Client: The target is the Fur family zinc uptake regulator from Mahella.

Target sequence: MTKQQAIDVLREHNYKLTPQRDIIMDTLLSIDGYATVKYIYERVKGKLPCISPDTVYRNLEILSSIGIVDKSNVGSNMVYEMHRDAHTHIMKCLMCGKVEKLDICPLDYCLNRIKDFQVVEHHIEILGYCNKCADRKEPDR

Starting binder: NPPKYKDPEYVEFVKEARRELVKYMKEQPKLFMKQFKEYTPPEDIIYFVENSSEEYLNSWPDEVRNFVLKLYEEAQ

The predicted pose of the binder on its target:
């Protein structure tokens, strides 16, 4: 999700672009992957020393509730990330077990056209051979 | 009440962060109050006060507590 898309979602839900939300979103956009409330707070505090951890948590929950931010559990920790427009799926090599991420969702177009049904989740596994293992696969094997 | 009270790492983080915030209030009360008013919208003032225990509020310097509580009343 881009910064402008997030601002548009805020306006759609009658939320203002506050300094806290602006800085929280910029912080999340600068992070590659998920982050804990502690990690986000320490960076936000550097720009807004008066901010409490409760305020950061509240704003992360608001942003999550309207779809700007995704939240997940990793172990016992709640983590947050800017919502990604495309799902990530995995590709697994059947010979060596190498796992790679597919940064796009092959079904994204089809899922966006579904009506009168709320899709909660879907799963795609892509199984094959990485280039190294495919090169080792001989026709007489 | 934040839904993460049962996470020991989060609970300890919040305790430490709250102590550091009070230290800032004590060391630079005028700067804290200026930034708080400038950057904290009414809904966040309400949430901050209502999710602070009476014990925590009473640990603040009197000047800062009175200022924030006045903003809280005005935000109602």
């Amino acid at each position: 999700m881009t910064k402008q898309q997030a601002i548009d979602v805020l306006r759609e839900h009658n939320y203002k672009l506050t300094p806290q939300r602006d800085i929280i979103m910029d912080t999340l956009l600068s992070i590659d992957g998920y982050a804990t409330v502690k990690y986000i707070y320490e960076r936000v505090k550097g720009k807004l020393p008066c901010i409490s951890p409760d305020t950061v948590y509240r704003n992360l929950e608001i942003l999550s509730s309207i779809g700007i931010v995704d939240k997940s559990n990793v172990g016992s920790n709640m983590v947050y990330e800017m919502h990604r427009d495309a799902h990530t799926h995995i590709m697994k090599c059947l010979m060596c077990g190498k796992v790679e991420k597919l940064d796009i969702c092959p079904l994204d177009y089809c899922l966006n056209r579904i009506k009168d049904f709320q899709v909660v989740e879907h799963h795609i596994e892509i199984l094959g051979y990485c280039n190294k293992c495919a090169d080792r696969k001989e026709p007489d094997r | 009440n934040p839904p993460k009270y049962k996470d020991p790492e989060y609970v300890e983080f919040v305790k430490e962060a709250r102590r550091e915030l009070v230290k800032y209030m004590k060391e630079q009360p005028k700067l804290f109050m200026k930034q708080f008013k400038e950057y904290t919208p009414p809904e966040d003032i309400i949430y901050f006060v209502e999710n602070s225990s009476e014990e925590y509020l009473n640990s603040w310097p009197d000047e800062v507590r009175n200022f924030v509580l006045k903003l809280y009343e005005e935000a109602q």

Consultant: Every structure and binding effect here is a computational prediction, not a measurement.

Client: After the binder replacements E43D and Y47W, does predicted binding go down?

Consultant: No, it goes up, and this candidate becomes the incumbent. In helix 3, W47 keeps tyrosine's packing against target D54 and R58, while the shorter D43 gives up salt bridges to target R21 and R58. Binder D44 also leaves target T55. The broader ring may outweigh those losses, but neither replacement is isolated.

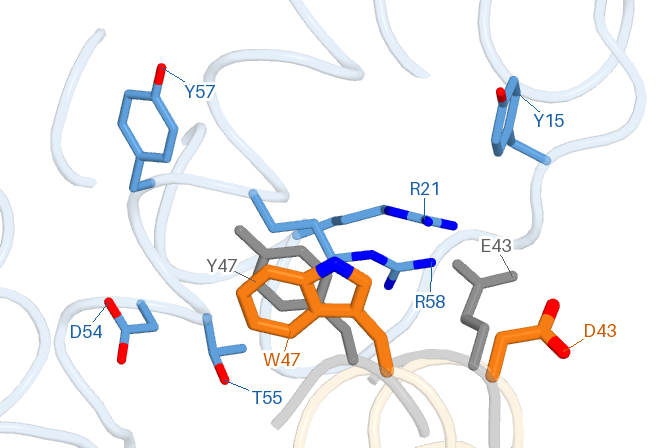
Y47W and E43D near target R21, D54 and R58, with old side chains gray, new ones orange and target residues blue. These views use one predicted model apiece and draw its polar contacts as dashes; the description keeps to bonds found in a majority of the models.

Client: Do Q35Y and P41V leave predicted affinity intact?

Consultant: No, it drops, so the incumbent stays. Position 35 in helix 2 still touches target C50, and loop position 41 still touches target T18. These unchanged contacts don't explain the drop.

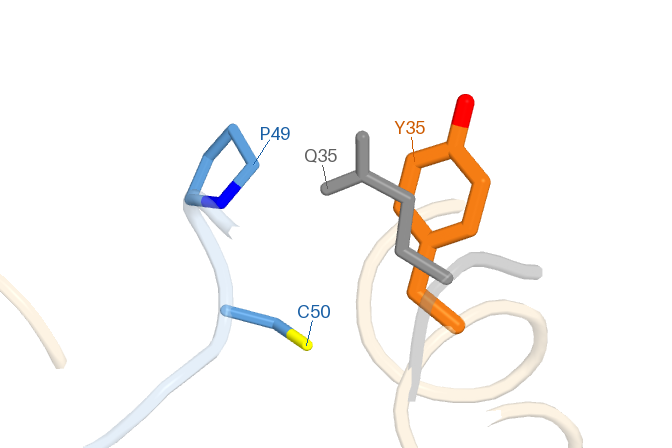
Q35Y beside target P49 and C50.

Client: What's the predicted effect of E9R, F13L and Y24F?

Consultant: Negative, and strongly so, with no reliable binding pose. All lie in helix 1. In the incumbent, E9 has no steady contact, F13 rests against target K38, Y41 and P53, and Y24 against target P49 and C50. The blame can't be apportioned from this candidate.

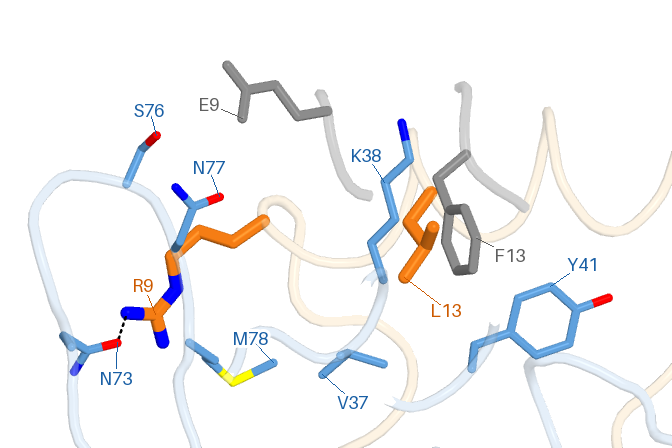
F13L and E9R near target K38, Y41 and S76.

Client: With A17L and E38L, is binding expected to fall?

Consultant: Yes, sharply, and the complex becomes uncertain. Binder A17 in helix 1 sits against target Y41 and P53, whereas E38 in helix 2 has no lasting contact. Leucine may be too big for alanine's place.

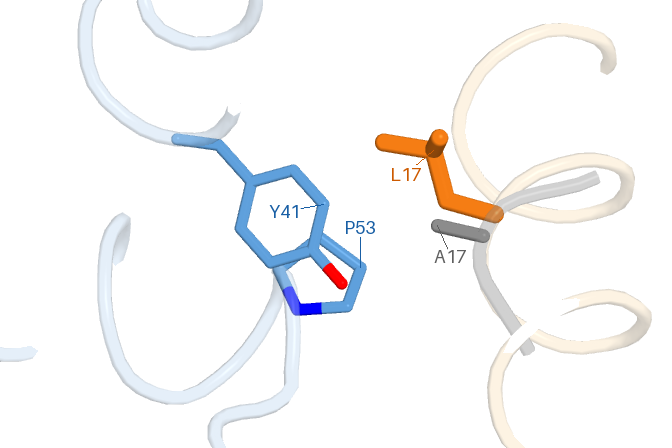
A17L beside target Y41 and P53.

Client: Does modelled affinity survive D7Q and W47F?

Consultant: No, it declines. Loop residue 7 only grazes the target either way. F47 keeps target D54 and R58 and adds T55, but binder E20 loses its salt bridge to target K45. That loss or the smaller ring could be responsible.

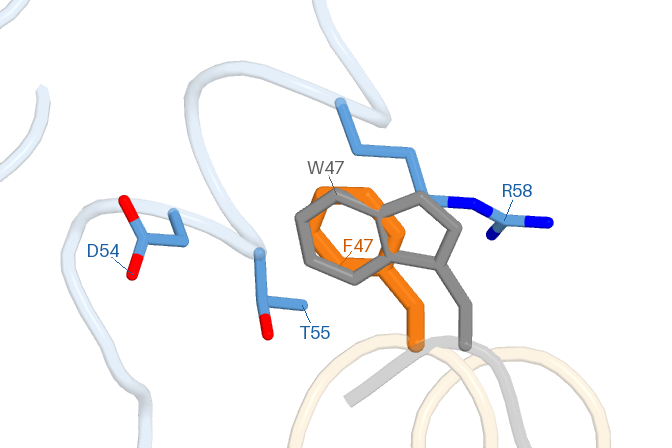
W47F beside target D54, T55 and R58.

Client: How do D7W, F32L and Y39S affect computed binding?

Consultant: Negatively, by a wide margin. W7 gains a hydrogen bond to target S76's backbone and packs against S76 and M78. In helix 2, L32 still meets target C50, but S39 loses target L48 while keeping P19 and Q20. The bridge from binder E20 to target K45 also goes. The new loop contacts apparently can't make up for these losses.

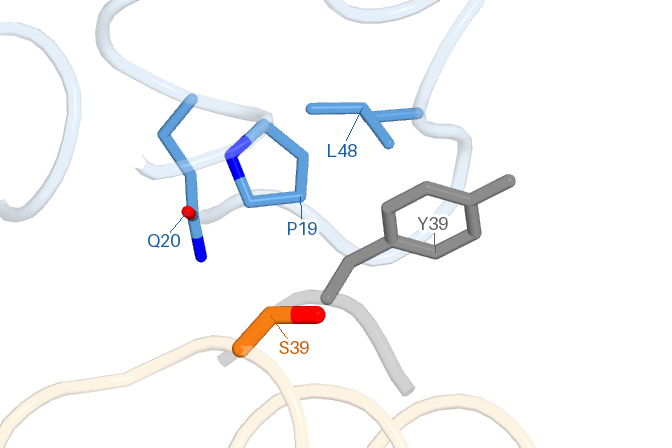
Y39S near target P19, Q20 and L48.

Client: After R18V, Y24W and Y39F, does predicted binding weaken?

Consultant: Yes, greatly, and no dependable pose emerges. Valine cannot form the salt bridge from helix 1 position 18 to target D54. The other replacements alter rings lying against target P49 and C50, and P19 and L48, respectively, so the cause is unresolved.

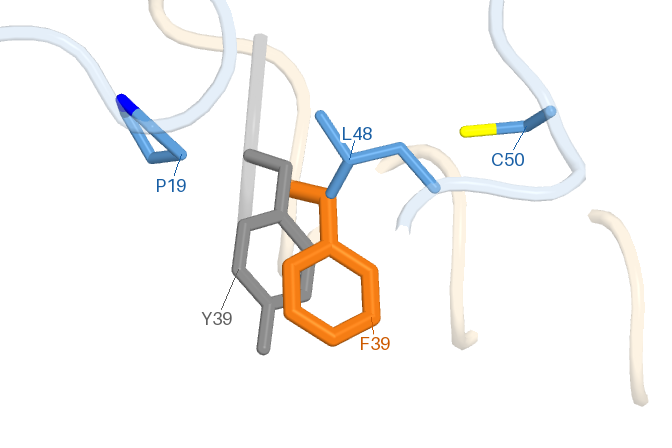
Y39F near target P19, L48 and C50.

Client: Do P3K, A17M and Q35V preserve expected affinity?

Consultant: No, it plunges, and the binder's placement is uncertain. Previously, loop residue P3 touches target Y57, A17 touches Y41 and P53, and Q35 touches C50. Crowding at position 17 is again plausible, though not isolated.

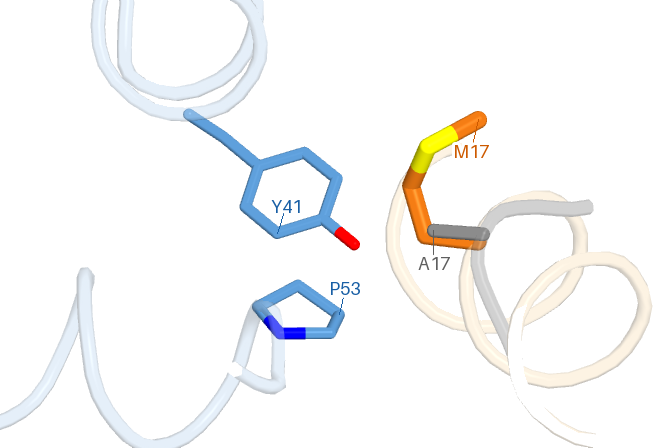
A17M beside target Y41 and P53.

Client: What's the predicted effect of F13L alone?

Consultant: Negative. Leucine still reaches target K38, Y41 and P53, and binder Y10 even gains a hydrogen bond to target D54 and packing against Y57. A flat aromatic ring probably fits this patch better. The loss is milder than when E9R and Y24F come along, suggesting that at least one of those adds harm.

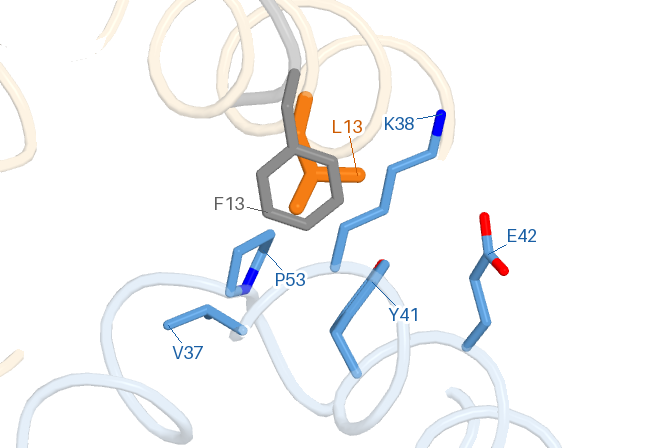
F13L among target K38, Y41 and P53.

Client: And with F13I, does modelled binding go down?

Consultant: Yes, a long way, with no trustworthy pose to replace phenylalanine's packing against target K38, Y41 and P53. Unlike leucine, isoleucine branches next to the backbone, which may suit both the helix and this patch poorly.

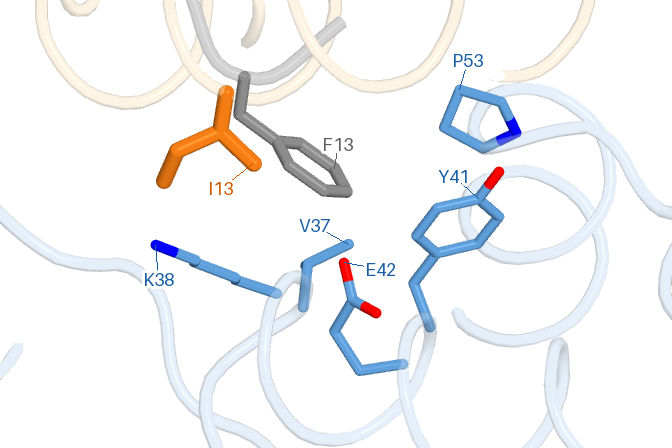
F13I near target K38, Y41 and P53.

Client: Do K4T, A17F and P41Q leave computed affinity intact?

Consultant: No, it falls steeply, and the pose is unresolved. Loop residue K4 has no steady contact to lose, while P41 lies against target T18. Leucine, methionine and phenylalanine at 17 all accompany large losses, which suggests little room beside target Y41 and P53, although each comes with other replacements.

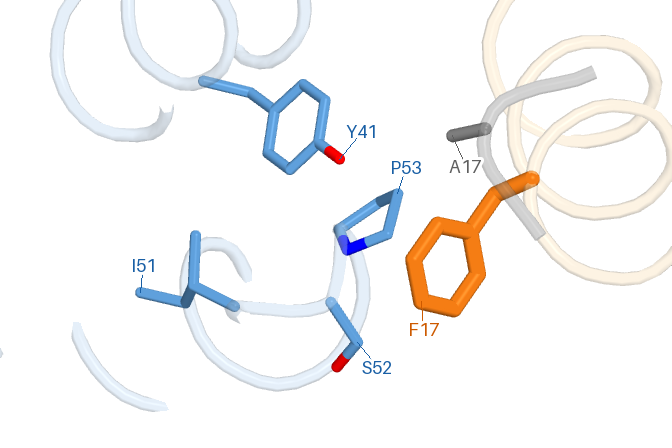
A17F near target Y41, S52 and P53.

Client: What's the expected effect of L21I and D44N?

Consultant: Negative, heavily so. In helix 1, I21 keeps target S52 but loses C50. In helix 3, neutral N44 trades a salt bridge to target R58 for hydrogen bonds to Q20 and R58. Binder Y39 also loses its backbone hydrogen bond to target Q20. Both shape and charge may matter.

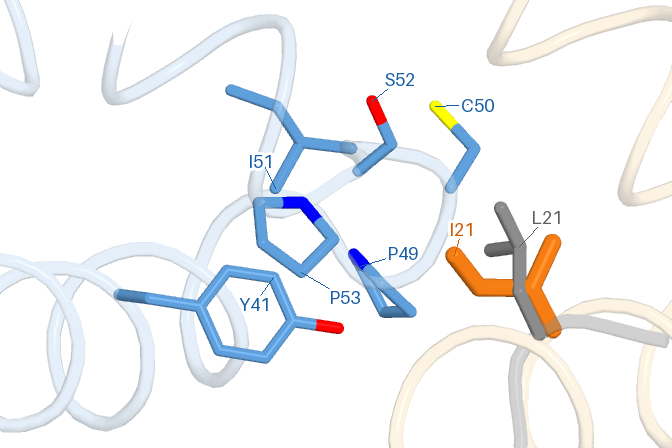
L21I near target C50 and S52.

Client: After Q35F and E38F, is predicted binding lower?

Consultant: Yes, far lower, with no convincing arrangement of the complex. Binder Q35 originally meets target C50, and E38 has no stable partner. Swapping polar side chains for greasy rings might disturb helix 2, but the contacts offer no clear explanation.

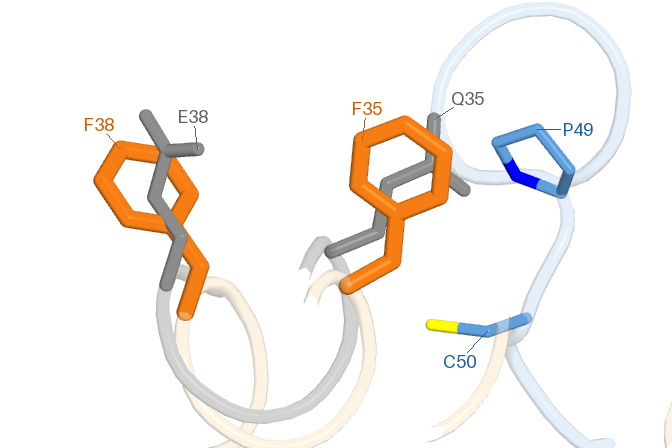
Q35F and E38F near target P49 and C50.

Client: Does modelled affinity hold with Y10F, E20K and Q35Y?

Consultant: No, it drops. F10 in helix 1 still meets target V37, Y35 still meets C50, and binder D44 gains a hydrogen bond to target Q20. Reversing the charge at helix 1 position 20 removes the salt bridge to target K45, a likely contributor.

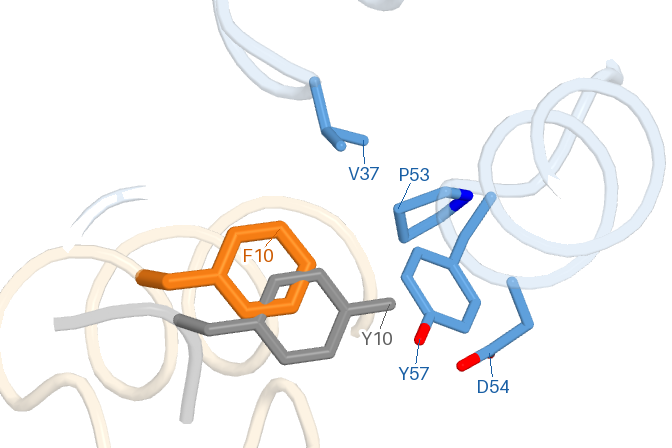
Y10F near target V37, P53 and Y57.

Client: What do N1P, R18K and T40M do to predicted binding?

Consultant: Help, making this candidate the incumbent. Position 1 still has no steady contact, and K18 retains the salt bridge to target D54. Loop residue 40, which as threonine only brushes target Q20, now packs against T55. Binder D44 gains hydrogen bonds to target Q20 and N59. Methionine's reach may be useful, though it can't take sole credit.

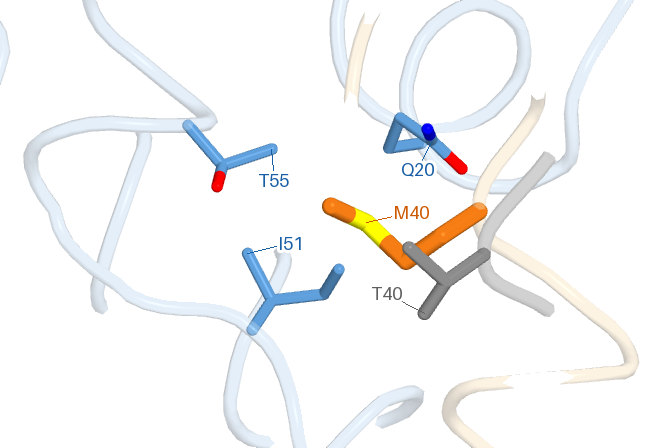
T40M near target Q20, I51 and T55.

Client: After Y39I, does computed binding go down?

Consultant: No, it rises, and the incumbent now carries I39. Isoleucine keeps target P19 and L48, adds C50, and restores the backbone hydrogen bond to Q20 that the previous incumbent lacks. Binder D43 also gains a backbone hydrogen bond to target R58. A compact hydrophobic side chain seems to fit here better than tyrosine.

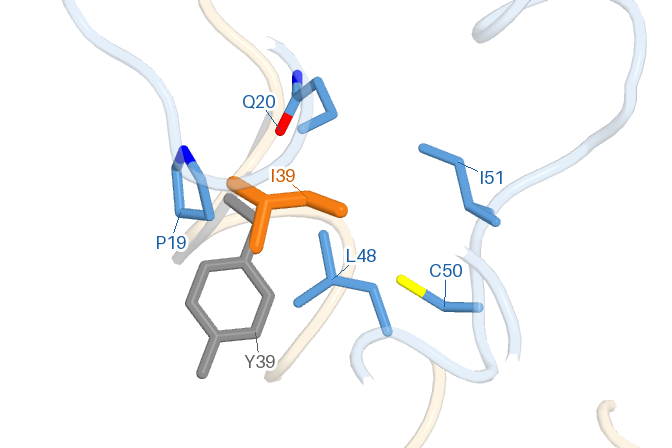
Y39I among target P19, Q20, L48 and C50.

Client: Do D7E, M40L and D43N leave predicted affinity intact?

Consultant: No, it drops severely. E7 remains marginal, L40 only skims target T55 and its neighbours, and N43 loses the backbone hydrogen bond to target R58. Binder Y10 leaves target V37, and I39 loses its bond to Q20. Shorter reach at 40 and lost charge at 43 are both suspects.

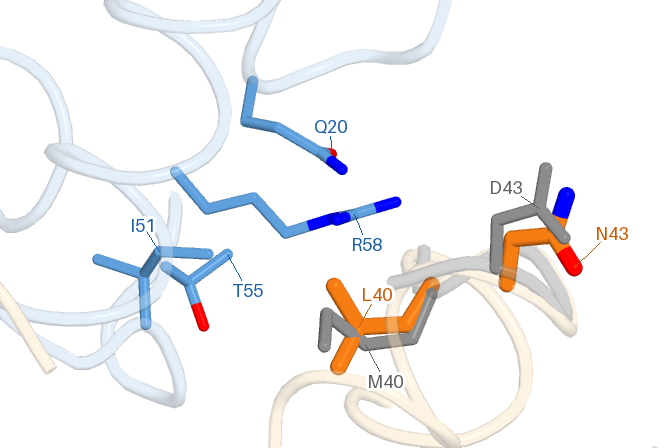
M40L and D43N near target Q20, T55 and R58.

Client: What's the expected effect of F13D?

Consultant: Negative, so the incumbent stays. Aspartate keeps touching target K38 and forms a salt bridge with it, but abandons Y41 and P53. Binder V14 picks up target P53. The charge pair apparently doesn't repay the loss of the ring.

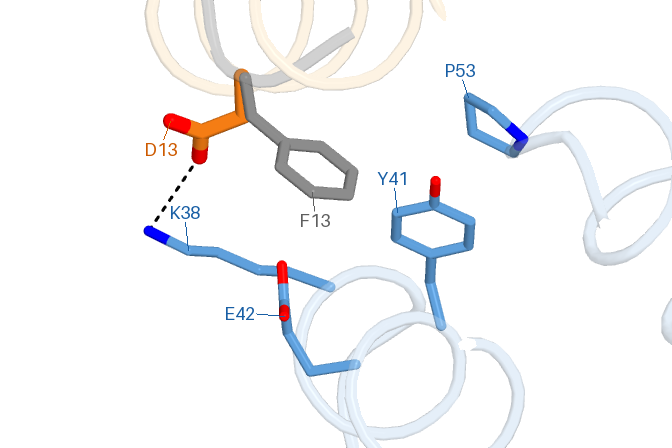
F13D near target K38, Y41 and P53.

Client: Which design is best overall?

Consultant: The incumbent carrying N1P, R18K, Y39I, T40M, E43D and Y47W. It is predicted to bind far better than the starting design, with a confidently modelled interface.

Final binder: PPPKYKDPEYVEFVKEAKRELVKYMKEQPKLFMKQFKEIMPPDDIIWFVENSSEEYLNSWPDEVRNFVLKLYEEAQ

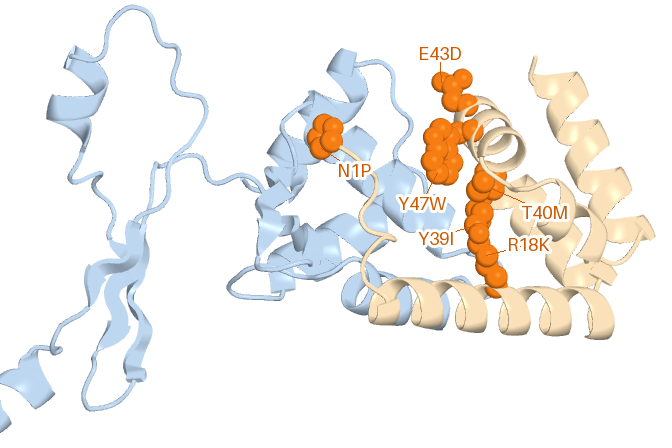
The final complex, with the target pale blue, the binder pale orange and side chains that differ from the start as orange spheres.

Client: What does this target want from a binder?

Consultant: The predictions favor phenylalanine at binder position 13, against target K38, Y41 and P53, with a small alanine nearby at 17. Around target C50, they favor keeping L21, Y24, F32 and Q35 and adding compact, hydrophobic I39, which also meets target P19 and L48. The best design also puts flexible M40 against target T55 and broad W47 against D54, Y57 and R58.

Complementary charges accompany that packing: binder K18 with target D54, binder E20 with target K45, and binder D44 with target R21 and R58, with binder D43 alongside.

The predictions argue against leucine, isoleucine or aspartate at 13, bulk at 17, aromatic rings at 35, and neutralizing or reversing those charges. Only the preferences at 13 and 39 rest on single replacements, so the others are more tentative.